Shaping a nanobody against a Rhodospirillales transcriptional regulator

Our target is a transcriptional regulator from Rhodospirillales, or possibly one domain of it.

Here is its sequence: MTSFHLITDDELARFSAVLRENGWGEEAFELQDEELDQAQAEVENCTGQVGIRNLVTQAVEVYRLGPGWEWVADFSRDLSNGKFGQPPGTTPRI

And here is our starting binder, a 121-residue nanobody: QVQLVESGGGLVQAGGSLRLSCAASGFTEGIVLMWWYRQAPGKEREWVAAIATGSGDYWYADSVKGRFTISRDNAKNTVYLQMNSLKPEDTAVYYCNVARKTGPFGYENYWGQGTQVTVSA

Predicted complex (target, then binder):
């Protein structure tokens, strides 16, 4: 079991769905969550963060986790706006 | 460990063609993505093209679209880069890279030693 300390299986399933809806394969993205210590959590107004990297383009964005934050929705917006580059070319016609 | 061996580099005149190969060996189970990067002297490494081993999804950097074609032979764990209409600006060491899945959205990356491509004016 790959351990995410802050991200739930439901959130991972939603993340996967966002990728599929936008034409991306899961193999293109790497995730790492990180718990913030209490002092950082108060300054940042969040309990942790998740870094999301596109393995192909090397684009990276970091999203806040915790009450009041919706990192999957934030990622979905950035993905659809092209912040992680263009989805792959495919020829699935056959 | 995954070992990667690039080949096919060389010296070519502008407008010419070369075909690079990258063969993966060792613990190749779980390789899901194979790519080419390049690095010219004094520049940062930049991605060139990638291909997903399962789906065949592919990506090209804007600077090479229409000139380069990535392909793979899964039986041989080999990725190819056909480079046409070469320009002096394509001169670089070309590196193969692969990602092997180690968990949900977790990967290990492996790099080849590189093959030199030199395009003369």

Numbering runs sequentially along each chain, not by an antibody scheme. Every structure and every gain, loss or tie you will meet is computed, not measured.

The site spans three parts of the target. Helical residues L12, F15 and L19 form a hydrophobic patch with strand residue L31. Nearby lies an acidic stretch with E26, E27 and E30. Then come the loops carrying W24, L55 to T57, and Q86 to T91.

The nanobody starts with F105 of CDR3 in the hydrophobic patch and Y107 along the acidic stretch. Its L33 and W35 in CDR1, framework W47 and W59 in CDR2 gather around target V56. A script picks the swaps, all in the binder, and each trial is compared with the baseline, the best design so far.

We begin with G30N/D57G/Y58F, which is predicted to be neutral, so the baseline stays. Binder position 30 makes no lasting contact either way. G57 removes a negative charge near target E27 but gives up most of the contact with P88. Binder F58 keeps the tyrosine's backbone hydrogen bond to target G89, which needs no hydroxyl.

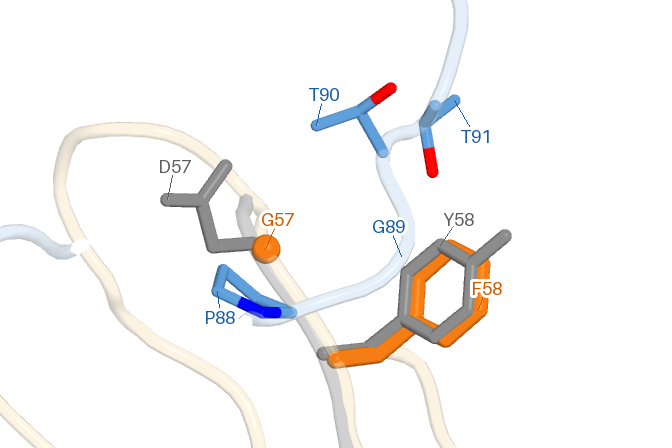
Y58F and D57G near target P88 to T91, with old side chains in gray, new ones in orange and target residues in blue. Dashes in these pictures mark polar contacts in a single prediction; the description keeps to bonds found in a majority of the models.

D57S/W59F/F105A/N109Y ranks far worse, and the complex cannot be modelled reliably. In the baseline, binder W59 lies against target W24, V56 and P88, while F105 fills the hydrophobic patch. Shrinking both plausibly removes too much buried surface.

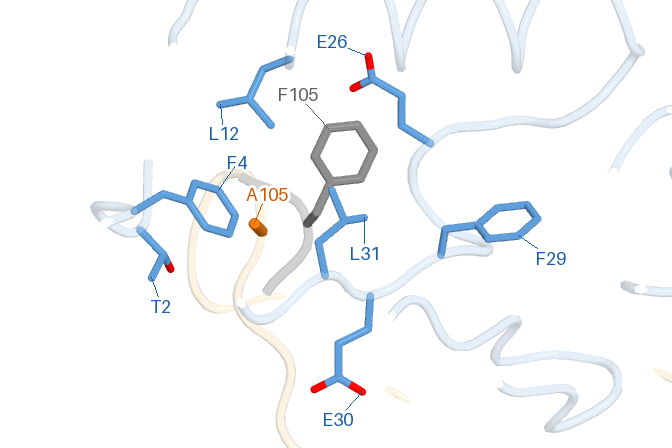
F105A beside target F4, L12 and L31.

W35E/W59L/G103N/P104L comes out far behind in the prediction, again without a trustworthy structure. Binder positions 103 and 104 had only grazed the target. Both tryptophans, though, had covered target V56, and a smaller leucine and a charged glutamate may suit that greasy surface poorly.

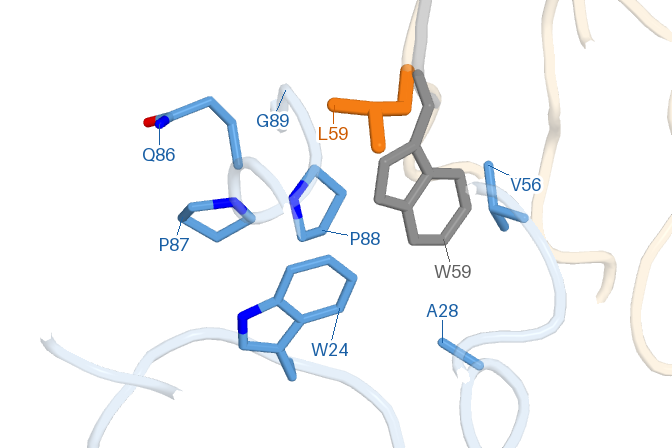
W59L, laid onto the earlier design's pose, with target W24, V56 and P88.

For W35T/A52Y/F105L, the predicted effect is strongly negative, and the binder's placement is uncertain. Its small A52 had sat against target E27, where tyrosine may not fit, and leucine offers the hydrophobic patch less surface than phenylalanine. We cannot separate these possibilities.

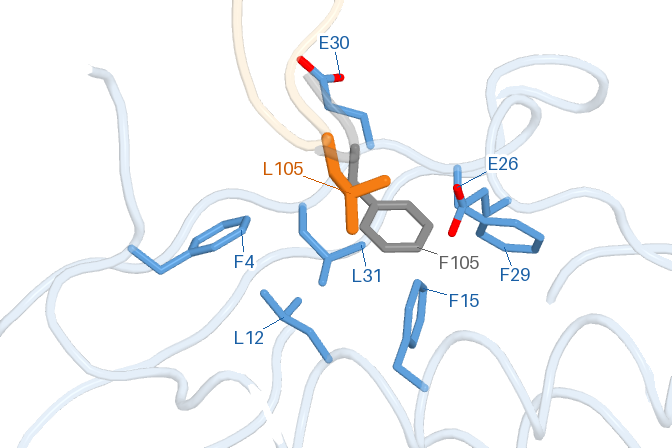
F105L with target L12, F15 and L31.

D57L/W59L/F105L is predicted to be highly deleterious, with no dependable binding geometry. All three new residues are hydrophobic, and the charge near target E27 is gone. The inference is that hydrophobicity alone does not replace the size and flat shape of the binder's rings.

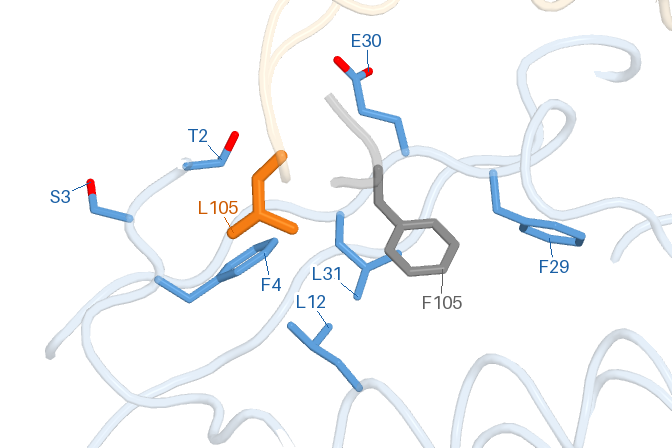
F105L, laid onto the earlier design's pose, near target F4, L12 and L31.

Y58T/W59T/P104A/Y107R also ranks far worse and yields no convincing complex. Arginine might seem a natural partner for the acidic stretch, but this trial strips away aromatics that lay against target G89, V56 and L55, which probably costs more than a charge can repay.

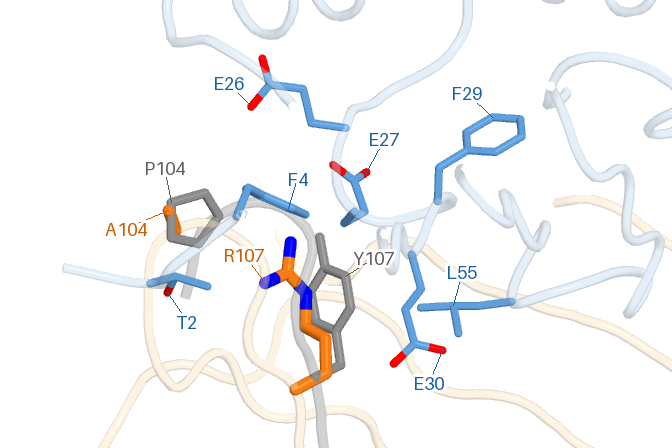
Y107R and P104A, laid onto the earlier design's pose, with target F4, E26, E27 and E30.

With P104K/G106R/Y107F, the modelled interface improves, and this becomes the baseline. Binder R106 hydrogen-bonds to target Q32, where glycine had no stable contact. F107 loses the hydroxyl's bond to the target E26 backbone, but stays against E27, E30 and L55, and its own backbone bonds to E30. K104 only brushes target F4 and S16. Added positive charge may suit this acidic surface, though no swap earns the credit alone.

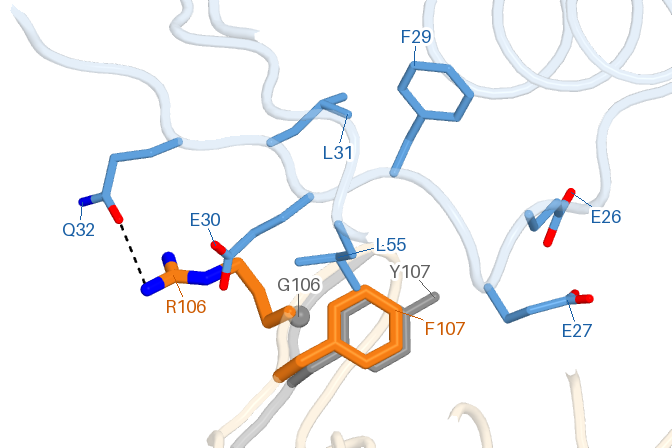
Y107F and G106R with target E27, E30, Q32 and L55.

D57E/K104R/F107Y comes out behind in the prediction. Yet binder R104 gains a salt bridge to target E26 and a hydrogen bond to S16, and Y107 trades the bond to E30 for one to the E26 backbone. Binder E57 remains a like charge near E27. The contacts do not explain the loss, a reminder that new polar bonds need not pay for the water they displace.

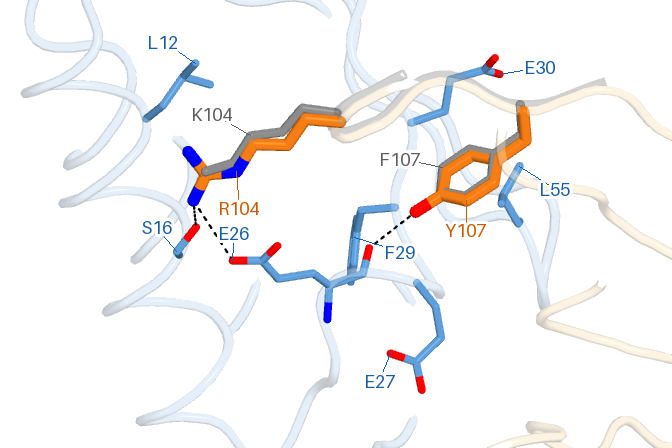
F107Y and K104R with target S16, E26 and E30.

V32T/T53V/D57G/Y58F ranks better, and we carry all four swaps forward. The repulsion with target E27 disappears, and binder F58 preserves the backbone bond to G89. T32 eases away from E27, and V53 makes no lasting contact. Elsewhere, binder W59 reaches target P87 and K104 reaches L12. D57G and Y58F were part of the neutral first trial, so the gain may depend on their new companions or the altered CDR3.

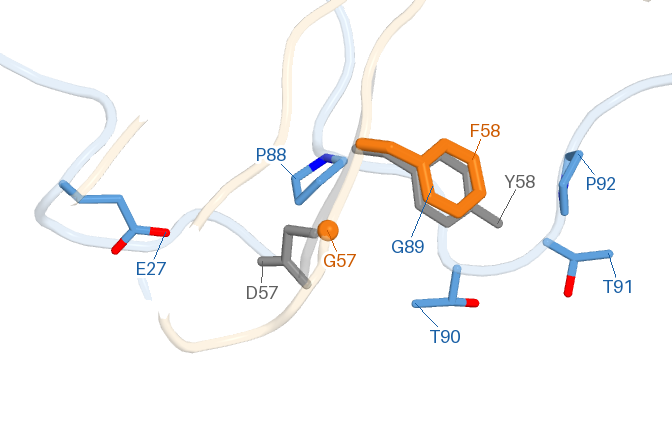
Y58F and D57G with target E27 and P88 to T90.

With A52L/G57Q/F58W, the modelled interface deteriorates sharply. Binder L52 still meets target E27, and Q57 rests on P88, but W58 loses both the backbone bond to G89 and the contact with T90. Added bulk in CDR2 seems to disturb its pairing with this target loop.

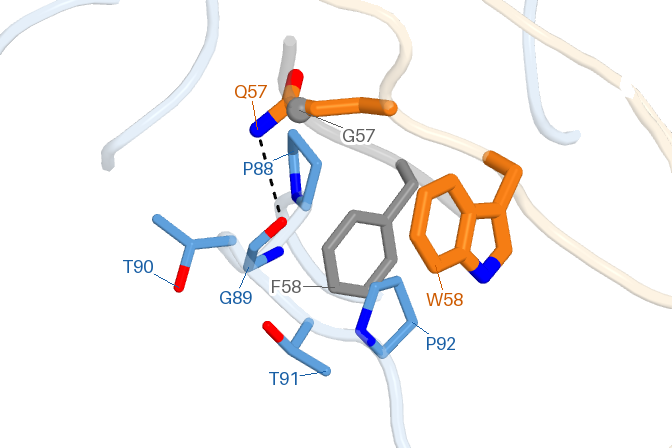
F58W and G57Q along target P88 to P92.

K104Y/F105W/F107Y is predicted to be deleterious. Binder W105 keeps the phenylalanine's contacts and adds target F4 and F29. Y104 also reaches F4, and R106 forms a salt bridge to E30, while Y107 slips off E27. The contacts offer no clear explanation, although the larger rings may fit less comfortably.

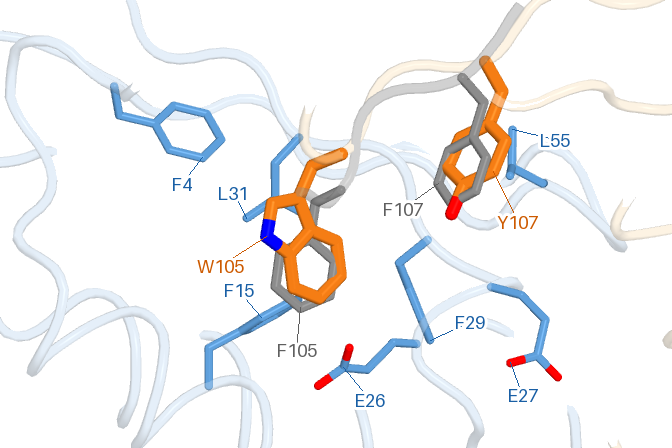
F105W and F107Y with target F4, F15, E27 and L31.

For F58Y/K104P/F107R, the predicted effect is negative. Binder Y58 adds a hydrogen bond to the target T90 backbone, and R107 bonds to the E26 backbone instead of E30, without forming a salt bridge. Meanwhile, P104 loses target L12 and W59 loses P87. Giving up nonpolar contact may outweigh the polar gains.

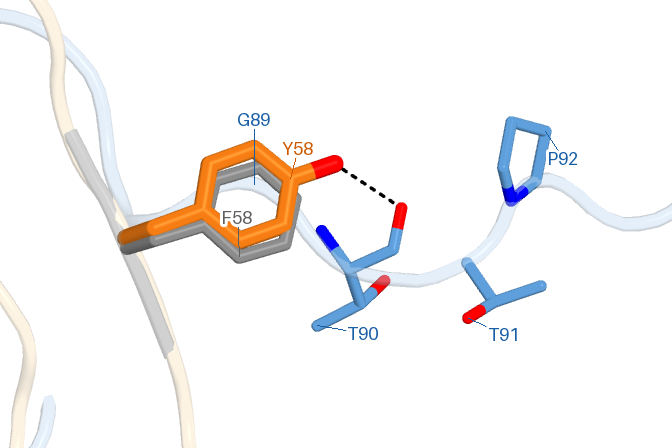
F58Y beside target G89 to P92.

A50Y/F58Y/F107H comes out far behind in the prediction, with no reliable placement. Binder A50 lies close to target V56, so a tyrosine could crowd that part of the interface. Histidine at binder 107 also offers target L55 a smaller, more polar ring.

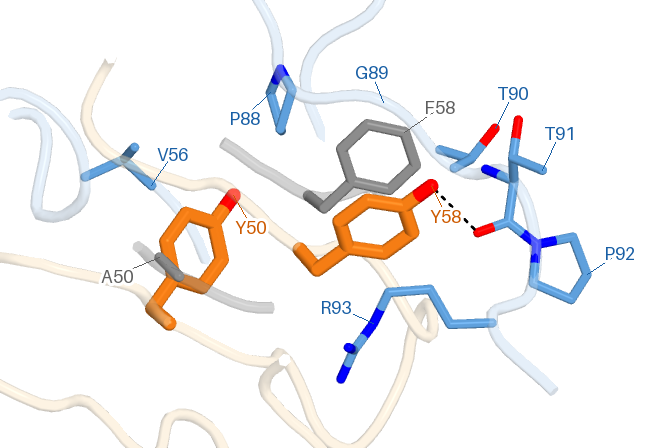
F58Y and A50Y with target V56, G89 and T90.

T32S/S55A/F105W ranks far worse. Binder positions 32 and 55 had only skimmed target E27, and W105 again keeps its place and adds F4. However, binder A52 loses target E27, W59 loses P87 and K104 loses L12. Perhaps the larger ring shifts the whole nanobody, although it is not tested alone.

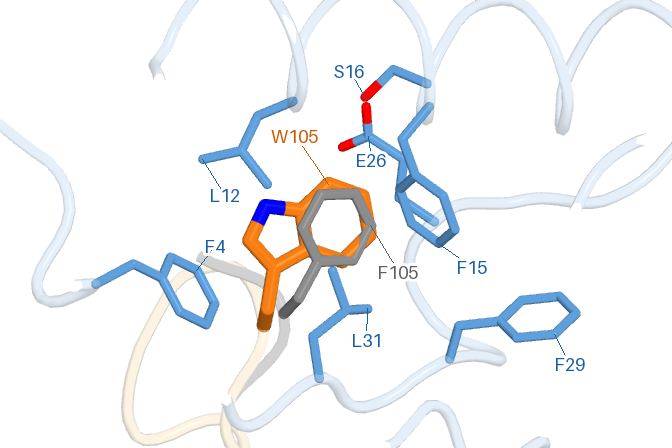
W105, from the F105W swap, among target F4, L12, F15 and L31.

S55R/G57D/F105D/R106T is predicted to be strongly deleterious, and no credible complex emerges. Binder D105 would put a carboxylate into the hydrophobic patch, near target E26, where burying it should be costly. G57D also restores the acid that sat near target E27.

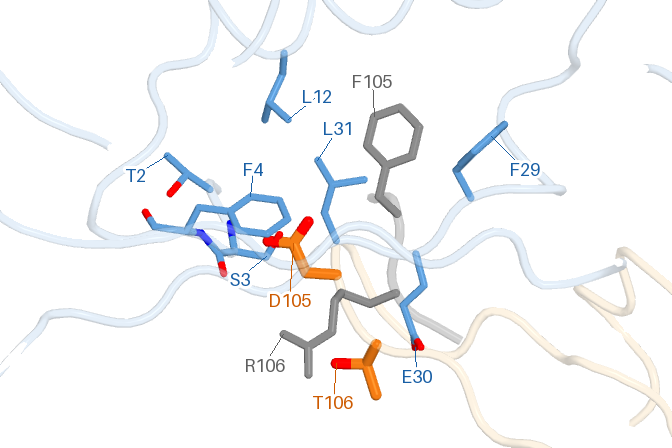
F105D and R106T, laid onto the earlier design's pose, near target L12, E30 and L31.

With L33I/W35M/A52R/W59L, the modelled interface deteriorates badly. Binder I33 and M35 both lose target L55. L59 keeps W24 but lets go of V56, P87, P88 and the backbone bond to Q86, and both it and R52 now meet target I94. Binder F58 also leaves G89 and T90, suggesting that this side of the interface has rearranged.

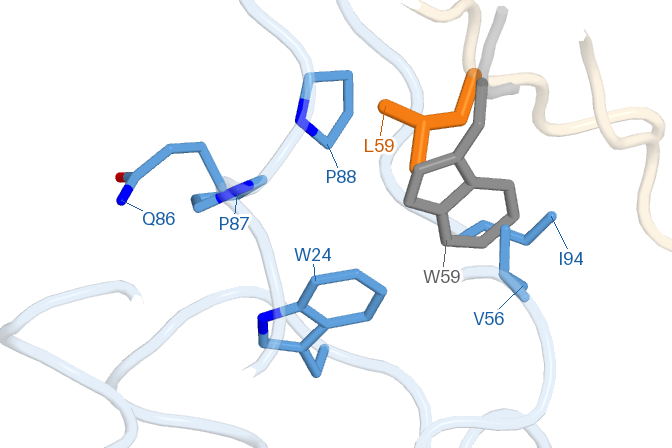
W59L with target W24, V56, P88 and I94.

For L33K/A50V/S55F/F58L, the predicted effect is very negative, and the binding arrangement is unresolved. Lysine places a charge where binder L33 had touched target L55 as well as E27. The trial also enlarges two small CDR2 residues and removes the ring beside target G89, so several causes are plausible.

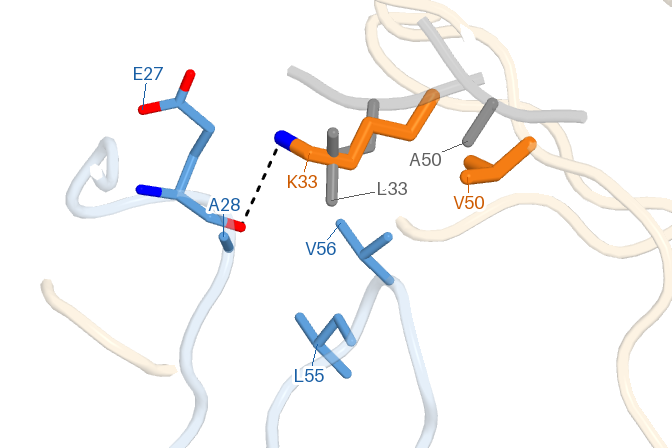
L33K and A50V near target E27, L55 and V56.

W35G/G54K/G103S comes out ahead in the prediction and becomes the baseline. Binder G35 abandons the tryptophan's contacts with target L55 and V56, but framework Y37 now hydrogen-bonds to both their backbones and leans on V56. K54 makes no lasting contact, and S103 just grazes target S3. Some contacts with target E27, P87 and L12 go. Removing the tryptophan may let the target loop settle against Y37, which suggests that the earlier losses involving W35 came from its particular replacements or the accompanying swaps.

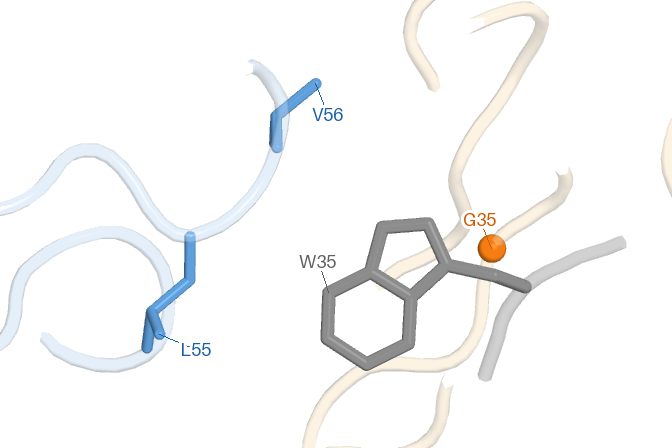
W35G beside target L55 and V56.

G57T/F105M/R106I/N109M ranks far worse. Binder M105 keeps the backbone bond to target L31 but no longer reaches L12 or L19, and I106 loses the arginine's bond to the L31 backbone. Binder Y37 and W59 also lose interactions with target V56 and Q86, respectively. New contacts from binder T57 to target P88 and from M109 to L55 apparently do not compensate.

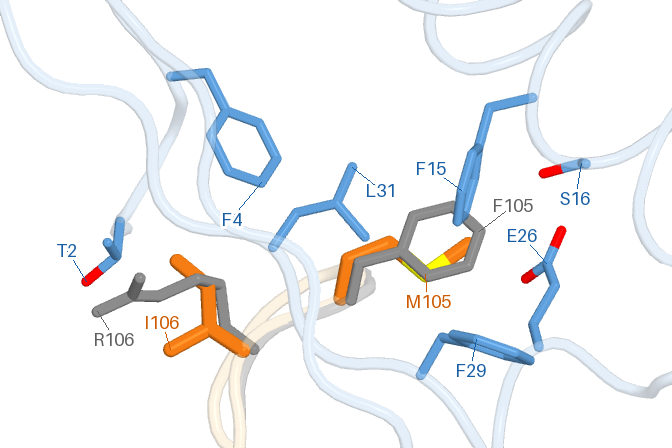
F105M and R106I with target F4, F15, E26 and L31.

The best design overall is therefore the one that adds W35G/G54K/G103S to P104K/G106R/Y107F and V32T/T53V/D57G/Y58F. It ranks far better than the start in the prediction, and its interface is modelled with confidence.

Here is its sequence: QVQLVESGGGLVQAGGSLRLSCAASGFTEGITLMGWYRQAPGKEREWVAAIAVKSGGFWYADSVKGRFTISRDNAKNTVYLQMNSLKPEDTAVYYCNVARKTSKFRFENYWGQGTQVTVSA

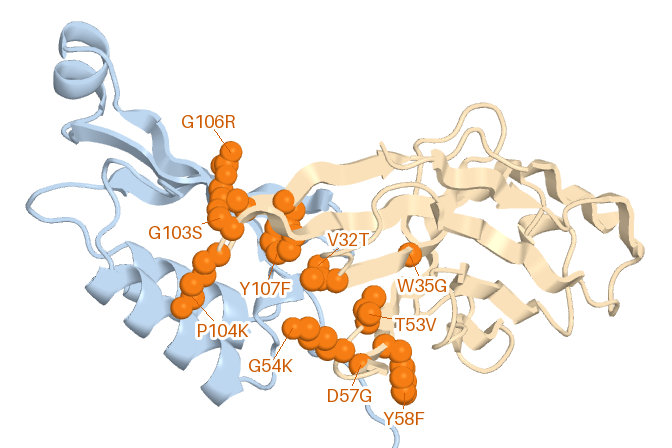
The whole final complex, with the target in pale blue, the binder in pale orange and side chains that differ from the start as orange spheres.

So what does this target want? Remembering that the swaps always came in groups, the predictions favor phenylalanine at binder 105, filling the patch of target L12, F15, L19 and L31 while its backbone pairs with L31. They favor tryptophan at binder 59, spanning target W24, V56 and P88. Every trial that replaced either residue ranked worse.

Around these anchors, they favor binder F107 against target E27, E30 and L55, R106 bonding to the target L31 backbone, and F58 pairing with target G89. Target V56 is best surrounded by nonpolar binder L33 and W47, with glycine at 35 and Y37 supplying hydrogen bonds to that loop.

The predictions argue against bulk at binder 50 and 52, a charge in the hydrophobic patch, and tryptophan at binder 58 or 105. At binder 57, they lean toward glycine over an acid facing target E27. Above all, they favor keeping the aromatic anchors and backbone pairings seated over simply adding contacts.